# Nanobody variants against a Paenibacillus VbhA domain protein

The target is an antitoxin VbhA domain-containing protein from Paenibacillus.

Target sequence: MAVKKTLKTEARSISAPRYALDELETHAKELFEVRAEVLAGAMYGADGELFTVTEVKERIQQFMKAKVD

Starting nanobody, numbered sequentially: QVQLVESGGGLVQAGGSLRLSCAASERISDFVYTGWFRQAPGKEREFVAAISMSGSKTDYADSVKGRFTISRDNNKNTISLQMNSLKPEDTAVYYCAASEDIYARGREERYDHWGQGTQVTVSS

Backbone model:
């Protein structure tokens, strides 16, 4: 009989999954249309270890807006 | 609660074209992947096409490459599937699906949000 215990840390934090920055960098082009170097630049100095895709998207947008011109 | 509603299905002759649309309602977050799956009678549901949140990555099942095109309109919060050169084997219920998982791509089990499906019937 299989044990169907859900992980105790399955919190209803509710939002999208969170990922480490190096993991997101592997997918930078497909997620954000940027090279990994741009993502690393945009996230330089960011607080924390795990991020949602939306948090990173917003930070990249802010980073790119500041560098236009 | 994210809700997905497919439209554009119907009956079409082989060789014809059809365009499916999927509208999301009450969504609050961006989807990392959105796509289309289909299920023919008596068969398992299979992957058709997926598009990443930026639109820069598209994946297609081999059986539809060159004939189907997925696109995304972030302003309208919709995705579309243009189906050209339709064949009788394309007959199926087509489901719109969405995922917040960066690993979803064409992997059905990683999609958490599903529409009710729209019937596409291709006659010979």
């Amino acid at each position: 009989m299989a044990v169907k215990k859900t992980l105790k840390t399955e919190a209803r934090s509710i939002s999208a999954p969170r990922y480490a920055l190096d993991e997101l960098e592997t997918h930078a082009k497909e997620l954000f249309e940027v090279r990994a170097e741009v993502l690393a630049g945009a996230m330089y100095g960011a607080d924390g270890e795990l991020f949602t895709v939306t948090e990173v998207k917003e930070r990249i947008q802010q980073f790119m807006k500041a560098k236009v011109d | 609660q994210v809700q997905l509603v497919e439209s554009g299905g119907g009956l079409v002759q082989a060789g014809g074209s059809l365009r499916l649309s999927c509208a999301a309602s009450e969504r609050i977050s961006d989807f990392v992947y959105t796509g289309w799956f289909r299920q023919a009678p008596g068969k398992e549901r299979e992957f058709v096409a997926a598009i990443s949140m930026s639109g820069s990555k598209t994946d297609y099942a081999d059986s539809v490459k060159g004939r189907f095109t997925i696109s995304r309109d972030n302003n309208k919060n919709t995705i579309s599937l243009q189906m050209n050169s339709l064949k009788p084997e394309d007959t199926a219920v087509y489901y719109c699906a969405a995922s917040e998982d960066i690993y979803a791509r064409g992997r059905e089990e990683r999609y958490d949000h599903w529409g009710q499906g729209t019937q596409v019937t291709v006659s010979s």

Structures and binding outcomes are all computed, and none has been measured experimentally.

## Round 1: R110→L

R110→L, in the binder's CDR3, leaves predicted binding essentially unchanged. Neither arginine nor leucine keeps a contact with the target, and the starting design remains the current lead.

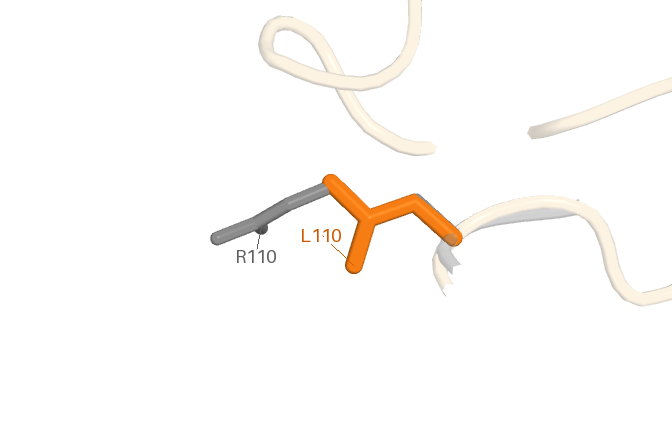
R110→L overlaid, with the old side chain gray and the new orange; target residues, blue in close-ups, are too distant to appear. Here and below, any dashes link polar atoms that lie close in one sampled model; some don't hold up in repeat predictions, and the text doesn't count them.

## Round 2: S54→D

With S54→D in CDR2, predicted binding is reduced. The serine hydrogen-bonds to the backbone of target E30 and rests against F32 and E33. The variant cannot be placed reliably, but repulsion between aspartate and those glutamates is a plausible cause.

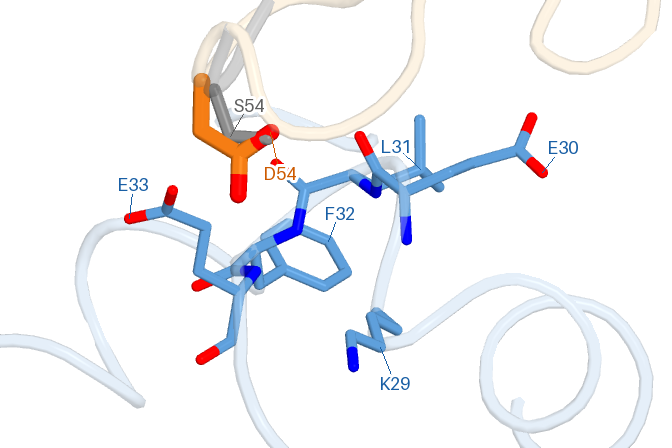
S54→D on the earlier pose, beside target residues K29 to E33.

## Round 3: S52→H, S54→V and Y103→V

Combining S52→H and S54→V in CDR2 with Y103→V in CDR3 is far inferior by the score. All three original side chains form hydrogen bonds, the serines to the target's E30 backbone and the tyrosine to E23. No dependable pose emerges, and the changes' effects cannot be separated.

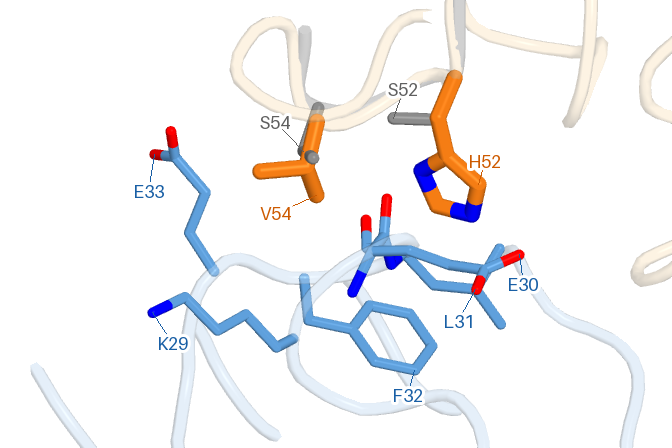
S52→H and S54→V on the earlier pose, with target K29 to E33.

## Round 4: Y33→K, D101→F and I102→V

Y33→K in CDR1, with D101→F and I102→V in CDR3, greatly reduces predicted binding. In the current lead, Y33 hydrogen-bonds to target E30, D101 grazes target Y19, and I102 lies against target Y19, E23, H27 and L31. Losing the tyrosine or shortening the isoleucine could matter, but the variant's placement is uncertain.

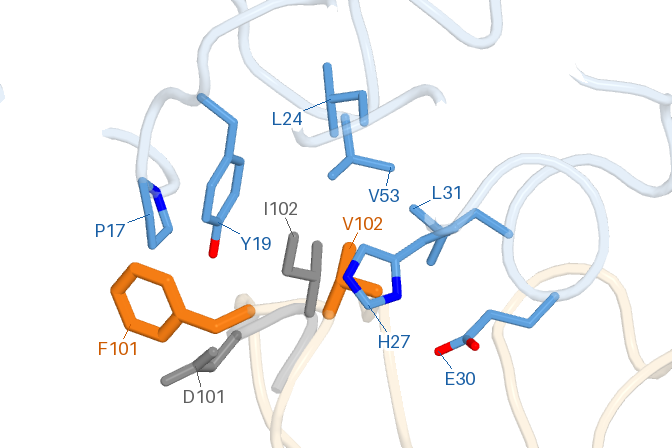
D101→F and I102→V on the earlier pose, near target P17, Y19, H27 and L31.

## Round 5: M53→I, K57→T and D101→S

The variant with M53→I and K57→T in CDR2 and D101→S in CDR3 is predicted to bind more tightly, and becomes the current lead. I53 keeps methionine's contacts with target V53 and K57 and adds the hydrophobic L31. Binder T57 still lies against target E30 and now hydrogen-bonds to its backbone. S101, like the aspartate, only brushes target Y19. Either added contact may help, though no change is isolated.

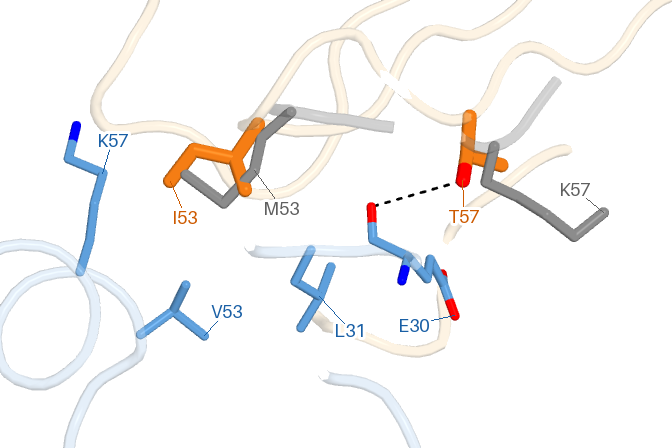
M53→I and K57→T with target E30, L31, V53 and K57.

## Round 6: H113→D

Predicted binding is about the same after H113→D in CDR3. Neither residue engages the target consistently, and the change is not kept.

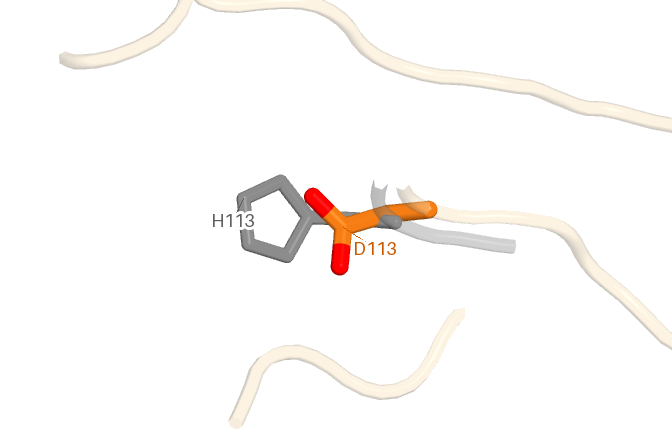
H113→D, with no target residue near enough to draw.

## Round 7: Y103→E

Y103→E sharply reduces predicted binding. Tyrosine donates a hydrogen bond to target E23 and lays its ring against E23 and H27. The new pose is unreliable, but glutamate would remove the ring and set one acid beside another.

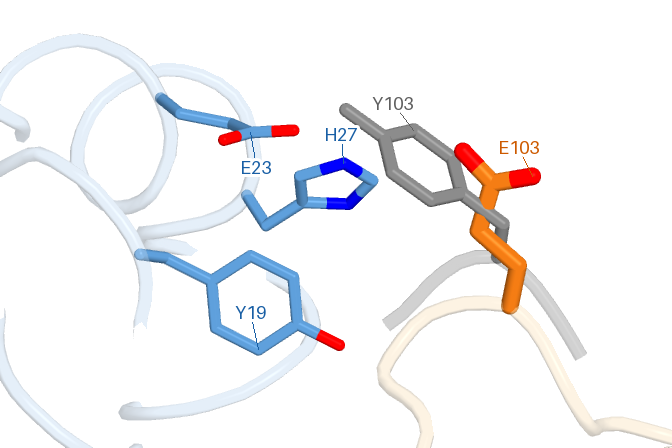
Y103→E with target Y19, E23 and H27.

## Round 8: Y103→K

The Y103→K variant is predicted to bind far more weakly and has no trustworthy pose. Lysine could in principle pair with target E23, so the loss with either charge suggests that the site prefers tyrosine's ring and hydroxyl.

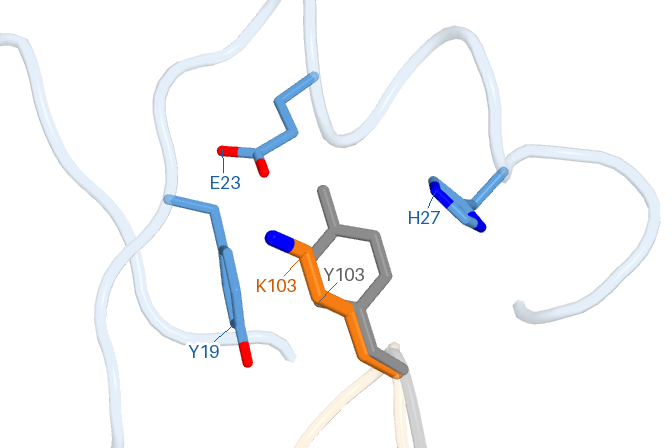
Y103→K on the earlier pose, with target Y19, E23 and H27.

## Round 9: F31→L and H113→D

F31→L in CDR1 and H113→D in CDR3 together improve predicted binding, and both enter the current lead. Each position goes from no stable contact to a faint one with target R12. Meanwhile, binder T57 loses its bond to target E30, and I102 its contact with target E23. These contacts do not readily explain the gain. Since H113→D alone is neutral, F31→L or the combination is probably responsible.

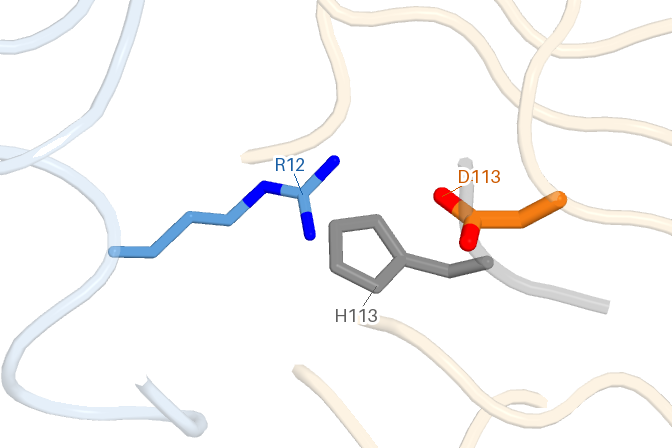
H113→D with target R12.

## Round 10: E100→H

E100→H in CDR3 is roughly level by the score and is not adopted. Glutamate forms a salt bridge with target R12 and contacts A16 and P17. Histidine retains only P17, while binder I102 regains target E23. The salt bridge therefore seems dispensable.

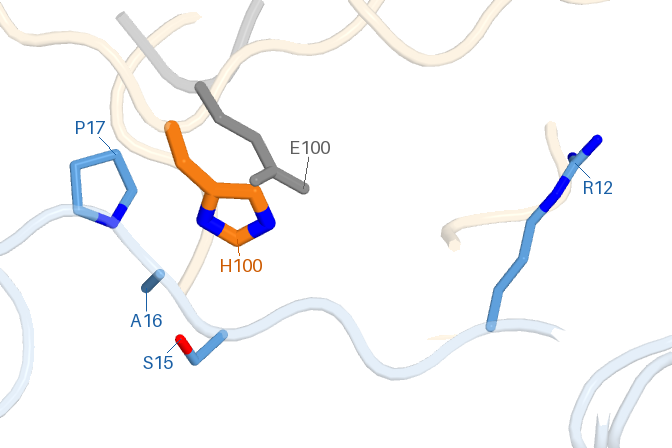
E100→H with target R12, S15, A16 and P17.

## Round 11: Y33→N, S101→N and D113→I

Predicted binding is much reduced by Y33→N, S101→N and D113→I. Binder Y33 both hydrogen-bonds to and leans on target E30, whereas the other two make marginal contacts. Asparagine may be too short to replace the tyrosine, but an uncertain pose and simultaneous changes leave the cause open.

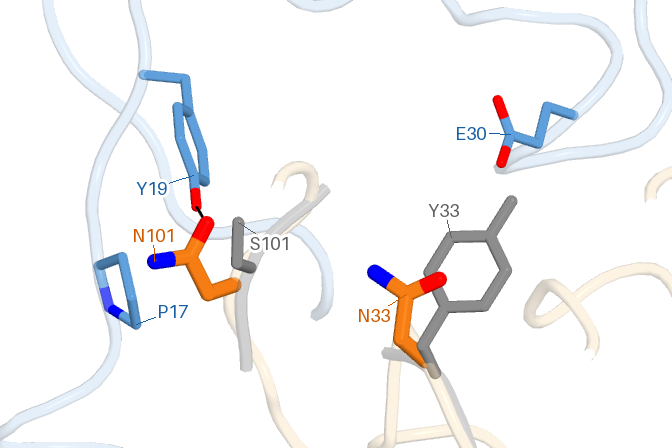
Y33→N and S101→N with target P17, Y19 and E30.

## Round 12: I102→M and Y103→L

With I102→M and Y103→L, the nanobody is predicted to bind more weakly. M102 preserves the backbone hydrogen bond to target Y19 and most of the packing, exchanging target L24 for E23. L103 loses tyrosine's bond to target E23 and scarcely reaches H27, making it the likelier cause.

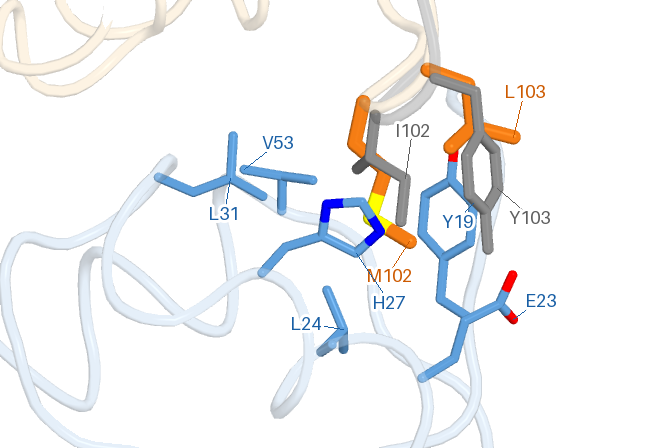
I102→M and Y103→L with target Y19, E23, L24, H27 and L31.

## Round 13: S54→L

S54→L is superior by the score and joins the current lead. Leucine gives up serine's hydrogen bond to the target's E30 backbone, keeps the contact with F32 and extends to target K57. Binder T57 also recovers its bond to that backbone. A larger nonpolar group appears to suit the phenylalanine ring and the lysine's hydrocarbon stem, where aspartate fared poorly.

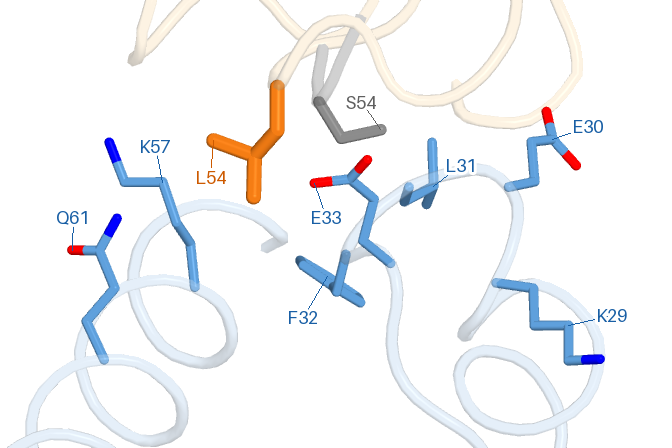
S54→L with target E30, F32, E33, K57 and Q61.

## Round 14: S29→I, D30→T and R105→D

S29→I and D30→T in CDR1, with R105→D in CDR3, strongly reduce predicted binding. In the current lead, target K57 hydrogen-bonds to the binder's S29 backbone and forms a salt bridge with D30, while binder R105 skims target E30. The variant has no reliable placement, but it removes the bridging acid and may put a new one near target E30.

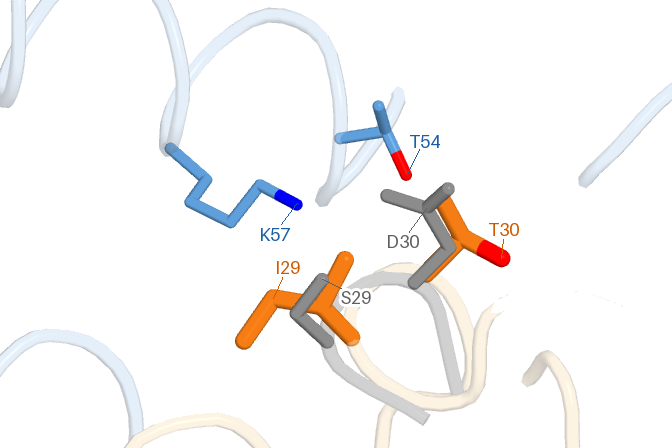
S29→I and D30→T on the earlier pose, with target T54 and K57.

## Round 15: D30→S, I53→L and Y103→R

The combination of D30→S, I53→L and Y103→R is far inferior by the score. S30 loses the salt bridge to target K57 and only grazes T54. L53 shifts from target L31 and K57 to F32, and binder L54 also leaves that lysine. R103 gains a salt bridge to target E23 and contacts Y19 instead of H27, which apparently cannot offset the losses.

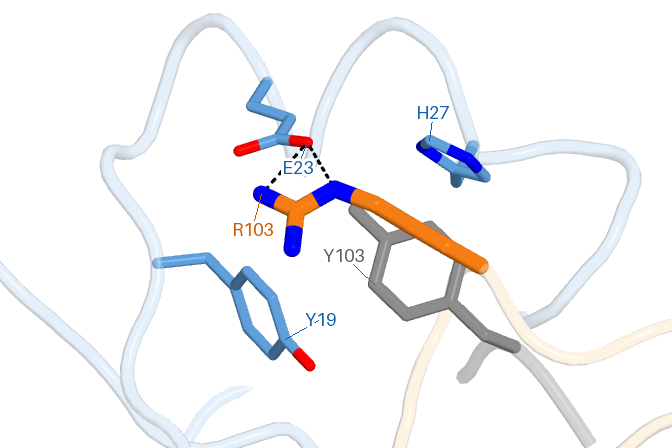
Y103→R with target Y19, E23 and H27.

## Round 16: T57→I

After T57→I, the binder is predicted to bind much more weakly. Isoleucine still touches target E30 but has no hydroxyl to bond with its backbone. That loss probably contributes, although round 9 improved without the bond, so it may not be the whole explanation.

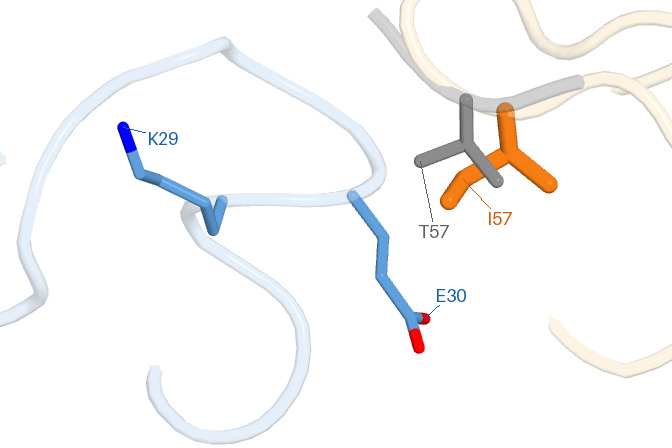
T57→I with target K29 and E30.

## Round 17: S52→K

S52→K causes a large reduction in predicted binding. The small serine hydrogen-bonds to the backbone of target E30. No clear pose is found for the variant, and lysine is probably too long for the site despite its complementary charge.

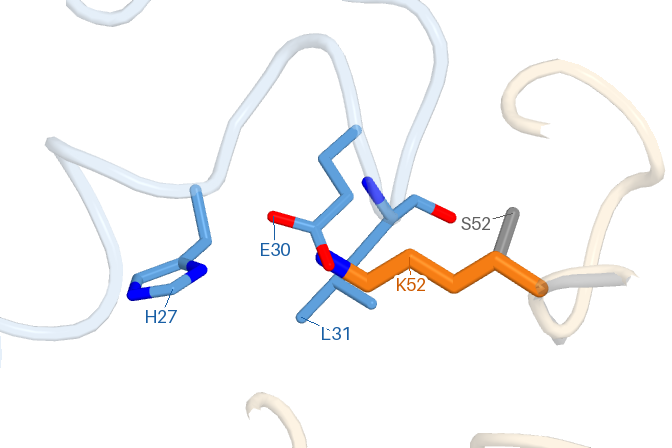
S52→K on the earlier pose, with target H27, E30 and L31.

## Round 18: S52→F, E100→D and S101→D

Together, S52→F, E100→D and S101→D greatly reduce predicted binding. F52 lies against target E30 and L31, but the hydrogen bonds to E30 from binder positions 52, 33 and 57 all disappear. D100 trades packing against target A16 and P17 for a salt bridge with R12, and D101 stays peripheral. Crowding by phenylalanine is a reasonable explanation, though it is not tested alone.

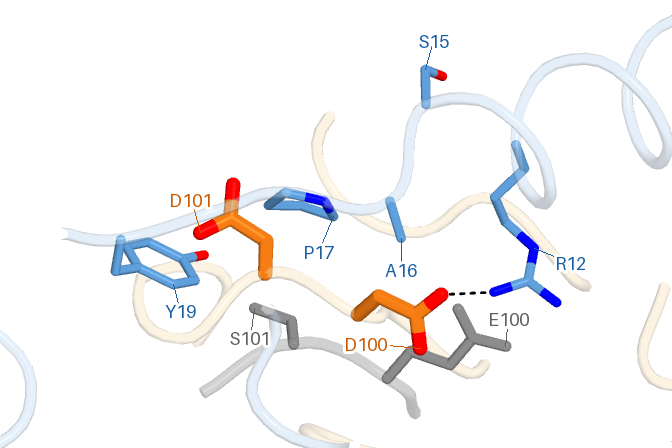
E100→D and S101→D with target R12, A16, P17 and Y19.

## Round 19: S101→A

By the score, S101→A is far inferior. Both side chains make only slight contact with target Y19, so the contacts do not explain the result. The serine hydroxyl might help shape CDR3.

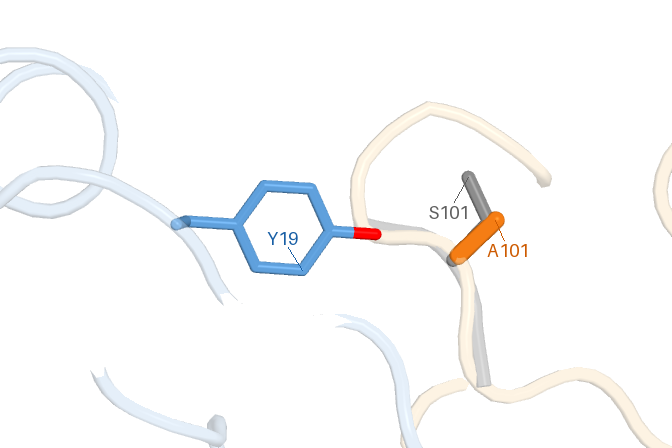
S101→A beside target Y19, with the old binder overlaid on the new pose.

## Final design and interface preferences

The best design comes from round 13 and carries F31→L, M53→I, S54→L, K57→T, D101→S and H113→D. It is predicted to bind far more tightly than the start, with moderate confidence in the modelled interface.

Final sequence: QVQLVESGGGLVQAGGSLRLSCAASERISDLVYTGWFRQAPGKEREFVAAISILGSTTDYADSVKGRFTISRDNNKNTISLQMNSLKPEDTAVYYCAASESIYARGREERYDDWGQGTQVTVSS

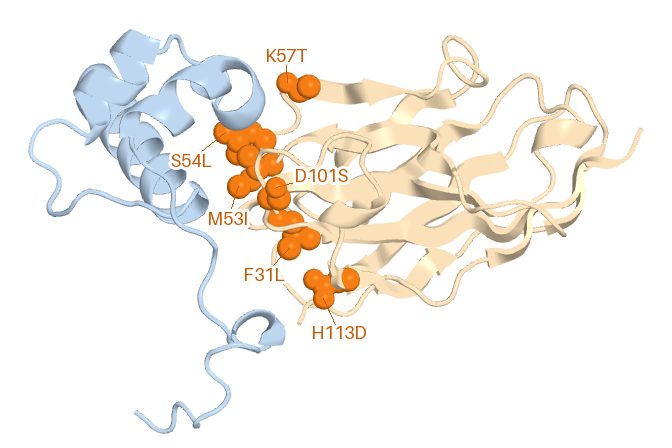
The final complex, with the target pale blue, the binder pale orange and changed side chains as orange spheres.

The predictions favor hydroxyl groups around target E30: tyrosine at binder position 33, and the compact S52, S56 and T57 bonding to the target backbone. Beside them, nonpolar I53 and L54 cover target L31, F32 and K57, and the binder's acidic D30 pairs with that lysine. In CDR3, they favor a hydrophobic residue at 102 against target Y19, H27 and L31, and tyrosine at 103 against target E23 and H27. Serine at binder position 101 and the binder's L31 and D113 pair are also preferred, for unclear reasons.

The predictions disfavor bulk at binder position 52, an acid at 54, a nonpolar replacement at 57 or 101, and either charge at 103. Variants that gain a salt bridge while giving up established hydrogen bonds and packing are predicted to bind more weakly.